Client: Which surface does my 92-residue minibinder cover on its target, an AlpA family transcriptional regulator?
Target sequence: MPERAAPRLLTRAQLRCYLGGLDWSAVSQRIANGRIPGPLWGLAPTDPAARWDRRAVDRALDAASSIPASIEDDARSLDRALGLI
Starting binder: MKISELTEEELLKIKSAEEVYELAKAMKDEIEKNGLKSKMPNMYLIAYYEDLVDFVKMVDNGELSEKQIRDYQTNNREEMLALYRFIKEKLA

Computed backbone of the complex, before any changes:
Amino acid sequence: MPERAAPRLLTRAQLRCYLGGLDWSAVSQRIANGRIPGPLWGLAPTDPAARWDRRAVDRALDAASSIPASIEDDARSLDRALGLI
Amino acid sequence: MKISELTEEELLKIKSAEEVYELAKAMKDEIEKNGLKSKMPNMYLIAYYEDLVDFVKMVDNGELSEKQIRDYQTNNREEMLALYRFIKEKLA
């Protein structure tokens, strides 16, 4: 499973693996400060039933890395198509 | 509970909060006693083990209800099976 596409709904351990093996204290801190989304359905991150939406995690990672190349490239591509640059 | 004497069929039938806790504790203790964390082949098993350690601590601290303890088995079954199989392989 870990070397295939990650499941859409990640357990706590799967979330850690998806994030490259960050320890839980590091993941918890990012959840607490809003850099990574909390679990679905209002569950506490420590709840054994907690699940994370992988796509929400991906969006948070894109924002955190400031994927300016990807975001900036999309904006510049649109600008070029419109003749603004 | 002795992991060496537990079959996978018996593990899959565990449903009560007490049994889930005892299984988790036994696996944690076996990994610690035999230094097996350093022999784990990938980060997935390490993450599963560390999550198991955290779960045991939460139960010991009274932080989880009976339902939440049972939920650990049902919601983390793959992880528990992976750890169980790893332990059995290393004890063989």

Consultant: Its third and fourth helices cover the target's N-terminus, a helix bearing Arg12, Ala13, Arg16 and Cys17, and a loop running from Thr46 to Arg51. All structures and outcomes here come from computer prediction, not measurement. Each mutant, named by its binder substitutions, is built on and compared with the reference, the best design so far.

Client: Does asparagine 75 to aspartate bind more tightly than the starting design?

Consultant: No, it is predicted to bind about as tightly. Either residue, in the fourth helix, rests against target Ala49 and hydrogen-bonds through its backbone to target Arg51. Binder Asp71 is no longer near the like-charged target Asp47, without evident benefit.

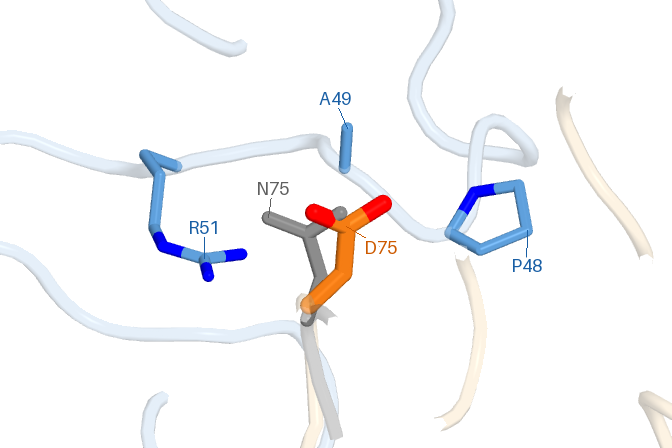
Asparagine 75 to aspartate beside target Pro48, Ala49 and Arg51, with the old side chain gray, the new one orange and target residues blue. The close-ups each come from a single predicted structure, whose polar contacts are dashed; the description keeps to bonds found in a majority of the models.

Client: I'm tempted to drop the mutant combining glutamate 50 to glutamine, leucine 64 to arginine and asparagine 75 to glutamine. Would I miss a better binder?

Consultant: No, drop it; predicted binding declines sharply, with no reliable placement on the target. Neutral glutamine cannot keep binder Glu50's salt bridge to target Arg16, and arginine puts a charge where binder Leu64 meets target Pro48. The blame cannot be divided among the three.

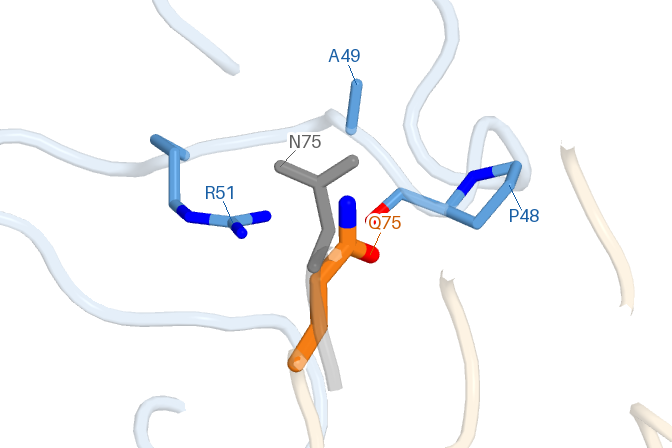
Asparagine 75 to glutamine near target Pro48, Ala49 and Arg51.

Client: Is leucine 64 to threonine an upgrade?

Consultant: No, it's a large predicted downgrade, and the docking becomes uncertain. Leucine reaches target Pro48 from the loop between the binder's third and fourth helices. Shorter, more polar threonine probably covers that nonpolar ring poorly.

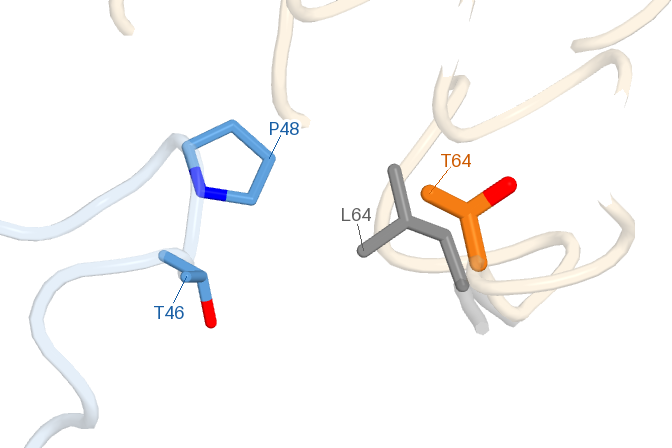
Leucine 64 to threonine near target Thr46 and Pro48.

Client: Could leucine 64 to isoleucine, glutamine 68 to methionine and glutamate 79 to arginine together weaken the interaction?

Consultant: Yes, they are expected to weaken it greatly, leaving no dependable complex. Besides reshaping the contact with target Pro48, they replace the fourth-helix side chains that hydrogen-bond to the target: Gln68 to Asp47, and Glu79 to Thr11. Any of these could matter.

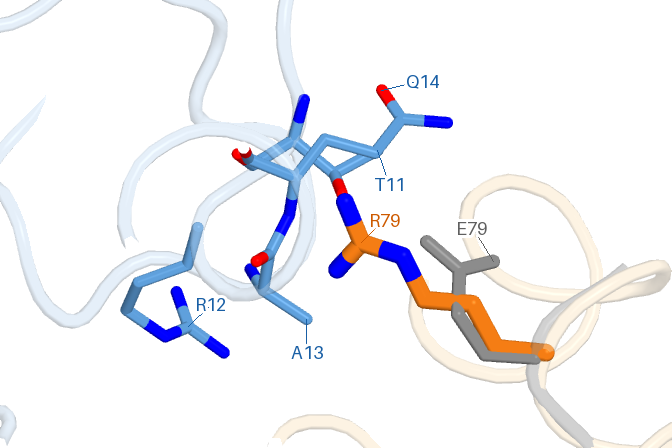
Glutamate 79 to arginine, laid onto the earlier design's pose, near target Thr11, Arg12, Ala13 and Gln14.

Client: What verdict would you give leucine 64 to isoleucine alone?

Consultant: Unfavorable; predicted binding goes down, and the binder's position is unresolved. Isoleucine is as greasy as leucine but, like threonine, branches next to the backbone. That suggests shape matters against target Pro48.

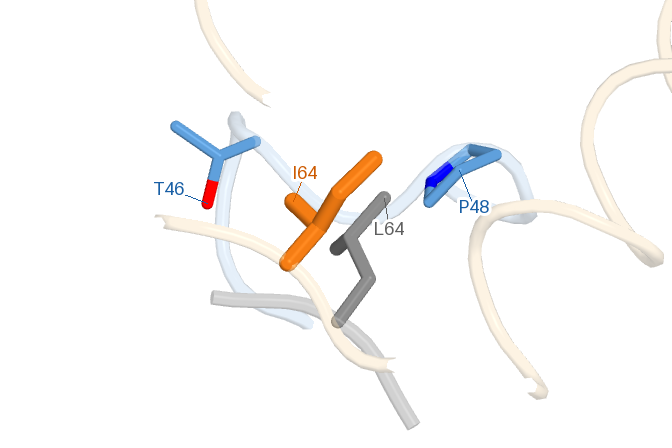
Leucine 64 to isoleucine near target Thr46 and Pro48.

Client: Does asparagine 76 to serine with glutamate 78 to phenylalanine bind more tightly?

Consultant: No, far less tightly in the prediction, which finds no convincing arrangement. Binder Asn76 hydrogen-bonds to the backbone of target Pro48, which serine may be too short to reach. Binder Glu78 only grazes target Met1 and Gln14, but the phenylalanine could still be responsible.

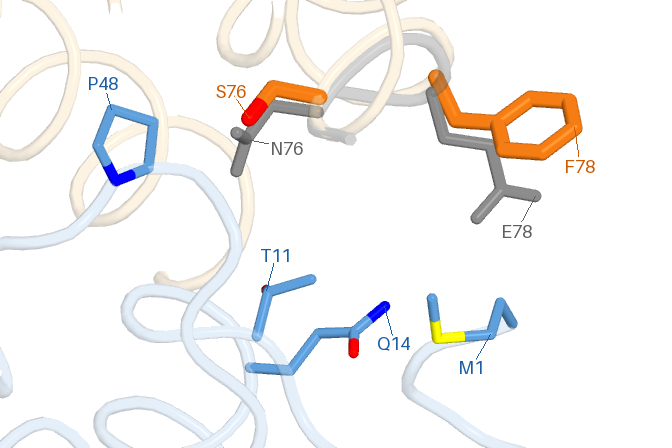
Asparagine 76 to serine and glutamate 78 to phenylalanine, laid onto the earlier design's pose, near target Met1, Thr11, Gln14 and Pro48.

Client: Would I miss a better binder by dropping glutamine 68 to lysine?

Consultant: No, drop it; computed binding declines and the docking is doubtful. Glutamine hydrogen-bonds to target Asp47 while lying against Pro48. Lysine's charge might seem ideal for an aspartate, so I infer that the amide's fit counts for more.

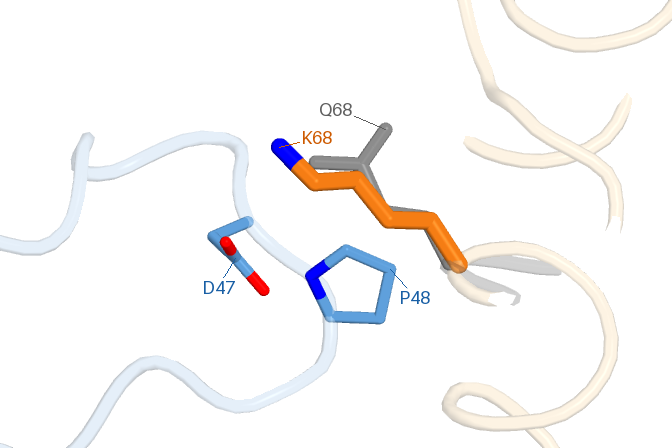
Glutamine 68 to lysine near target Asp47 and Pro48.

Client: Is tyrosine 44 to phenylalanine with leucine 64 to isoleucine an upgrade?

Consultant: No, it's a steep predicted downgrade, without a trustworthy binding mode. Tyr44, in the binder's third helix, touches target Pro2 and Cys17 and hydrogen-bonds to Pro2's backbone. The isoleucine alone does less damage, so losing the tyrosine hydroxyl probably adds to the cost.

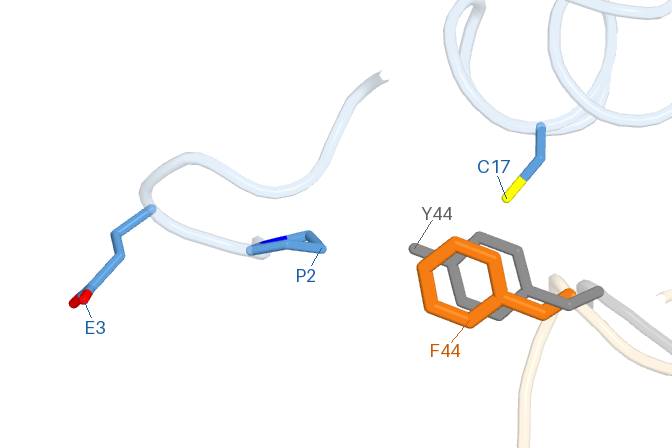
Tyrosine 44 to phenylalanine near target Pro2, Glu3 and Cys17.

Client: Could tyrosine 44 to valine, with asparagines 75 and 76 both to tryptophan, weaken the interaction?

Consultant: Yes, it likely weakens it severely; no clear complex is predicted. Valine lacks tyrosine's ring and hydroxyl, while the tryptophans may crowd the target loop at Pro48 and Ala49. Their effects cannot be separated.

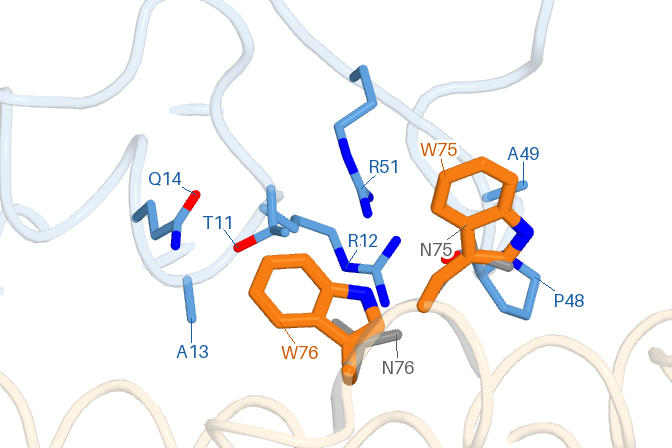
Asparagines 75 and 76 to tryptophan, laid onto the earlier design's pose, near target Thr11 to Gln14, Pro48, Ala49 and Arg51.

Client: What's your verdict on tyrosine 44 to proline with glutamate 79 to phenylalanine?

Consultant: Unfavorable; modelled binding goes far down, and the placement is unreliable. Proline removes tyrosine's contacts and tends to disrupt helices, while phenylalanine cannot replace the hydrogen bond to target Thr11. Either might suffice.

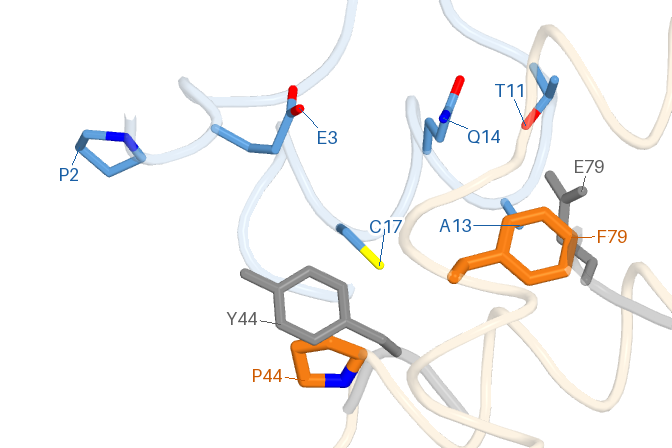
Tyrosine 44 to proline and glutamate 79 to phenylalanine near target Pro2, Thr11, Gln14 and Cys17.

Client: Does glutamate 78 to arginine bind more tightly?

Consultant: No, about as tightly, by prediction. Glutamate merely brushes the target and arginine makes no lasting contact, which probably explains why reversing the charge is tolerated. Elsewhere, binder Asp51 and Asp54 gain salt bridges to target Arg16, and Asp51 meets target Ala13, without net gain.

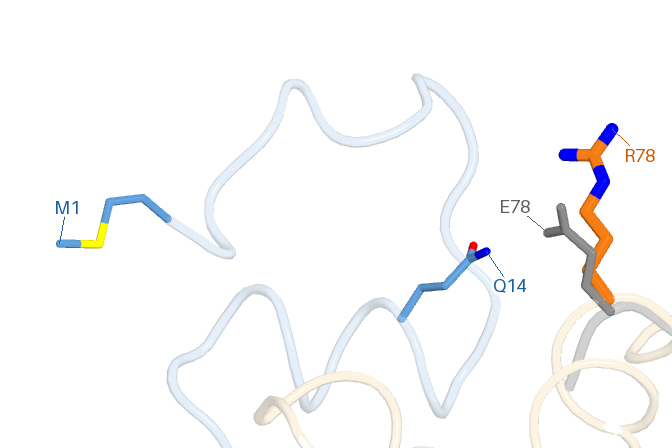
Glutamate 78 to arginine near target Met1 and Gln14.

Client: I'm tempted to drop asparagine 75 to serine. Would I miss a better binder?

Consultant: Yes, keep it; it is predicted to bind better and becomes the reference. Serine retains the contact with target Ala49 and the backbone hydrogen bond to Arg51, while binder Ala47 now touches target Ala13. Perhaps a side chain smaller than asparagine or aspartate lets the binder settle closer, though the local contacts don't show why.

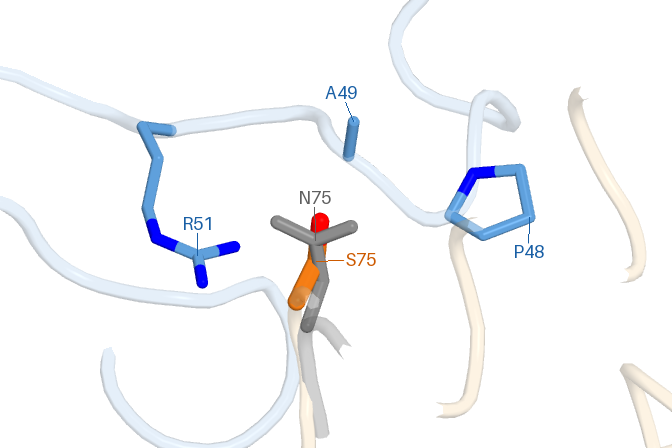
Asparagine 75 to serine near target Pro48, Ala49 and Arg51.

Client: Is alanine 47 to phenylalanine with aspartate 54 to phenylalanine an upgrade on the Ser75 reference?

Consultant: Yes, it's a predicted upgrade, and both are carried forward. Both sit in the third helix. Where alanine touches only target Ala13, binder Phe47 also spreads over Arg16, Cys17 and Gly21. Binder Phe54 trades a salt bridge with target Arg12 for packing against Arg12 and Thr46. Burying more surface plausibly helps, but neither ring can take sole credit.

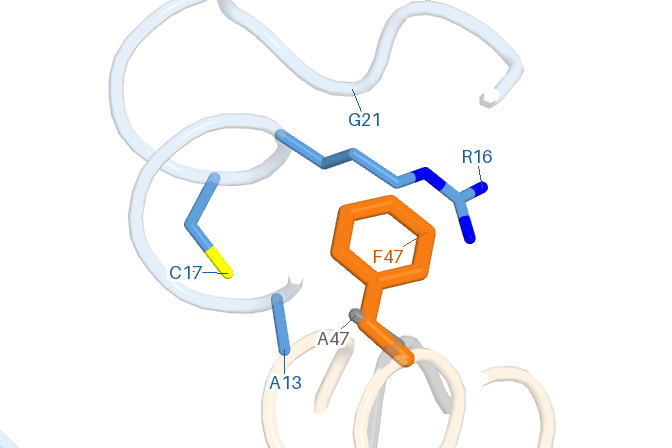
Alanine 47 to phenylalanine near target Ala13, Arg16, Cys17 and Gly21.

Client: Could glutamate 50 to lysine weaken the interaction?

Consultant: Yes, it is expected to weaken it greatly. The salt bridge to target Arg16 disappears, and lysine finds no stable partner. The binder shifts, pulling its Phe47 off target Ala13 and its Glu79 off Thr11. Losing the charge pair, perhaps with added repulsion, is the likely cause.

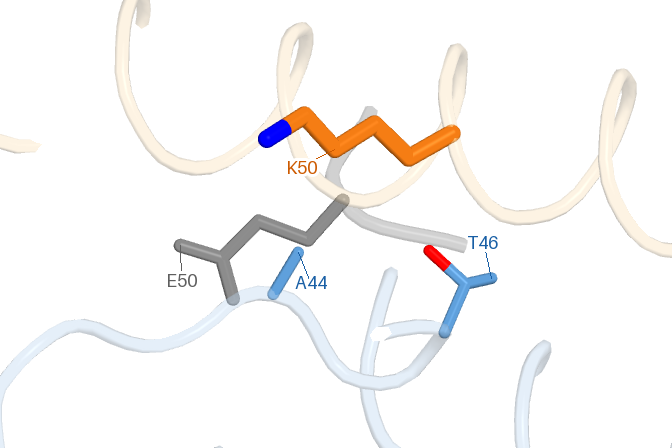
Glutamate 50 to lysine, with the old binder laid onto the new pose, near target Ala44 and Thr46.

Client: What verdict would you give phenylalanine 54 to aspartate, tyrosine 72 to glutamate and alanine 92 to serine together?

Consultant: Favorable; predicted binding goes up, making this the reference. Binder Asp54 regains its salt bridge to target Arg12. Glu72, in the fourth helix, only skims the target Pro48 that tyrosine leans on, and terminal residue 92 stays clear of the target either way. Binder Tyr44 gains contact with target Ala13 and Gln14, hydrogen-bonding to the latter, while binder Tyr48 leaves Ala13. No substitution is isolated, but the ring at 54 appears dispensable.

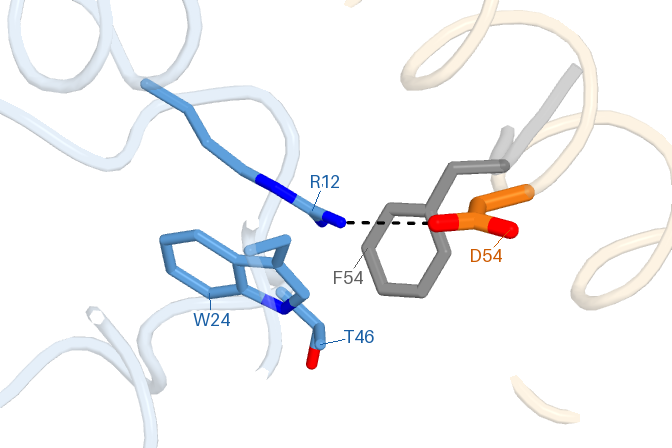
Phenylalanine 54 to aspartate near target Arg12, Trp24 and Thr46.

Client: Does glutamine 68 to histidine bind more tightly than that reference?

Consultant: No, far less tightly in the prediction. Histidine still touches target Pro48 but loses the hydrogen bond to Asp47. Binder Leu64 also leaves target Pro48, and binder Asp71 leaves target Ala49. As with lysine, glutamine's geometry seems hard to replace.

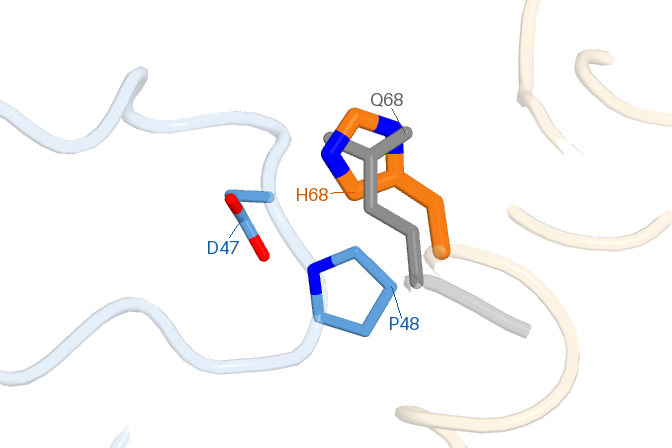
Glutamine 68 to histidine near target Asp47 and Pro48.

Client: Which design comes out best overall?

Consultant: The one carrying alanine 47 to phenylalanine, tyrosine 72 to glutamate, asparagine 75 to serine and alanine 92 to serine. Its interface is confidently modelled, and it is predicted to bind far better than the start.
Final binder: MKISELTEEELLKIKSAEEVYELAKAMKDEIEKNGLKSKMPNMYLIFYYEDLVDFVKMVDNGELSEKQIRDEQTSNREEMLALYRFIKEKLS

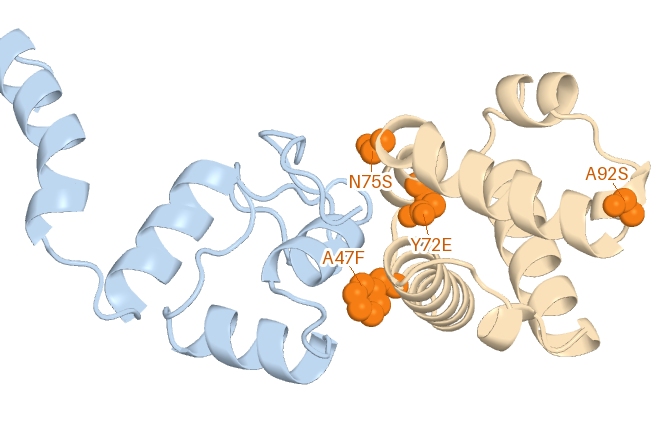
The final complex, with the target pale blue, the binder pale orange and side chains that differ from the start as orange spheres.

Client: So what does this target want from a binder?

Consultant: Against the target helix, the predictions favor acids and aromatic rings: binder Glu50 for target Arg16, binder Asp51 and Asp54 for target Arg12, and binder Tyr44 and Phe47 over target Ala13 and Cys17.

Against the target loop, they favor precise fit: binder Leu64 on target Pro48, supported by binder Phe55 and Met58, the amide of binder Gln68 for target Asp47, and a small serine at binder position 75. Binder Asn76 and Glu79 hydrogen-bond to the target's Pro48 backbone and Thr11, though neither is varied alone.

They argue against a positive charge at binder position 50, branching next to the backbone at 64, lysine or histidine at 68 and, less certainly, losing the hydroxyl at 44 or adding bulk at 75 and 76.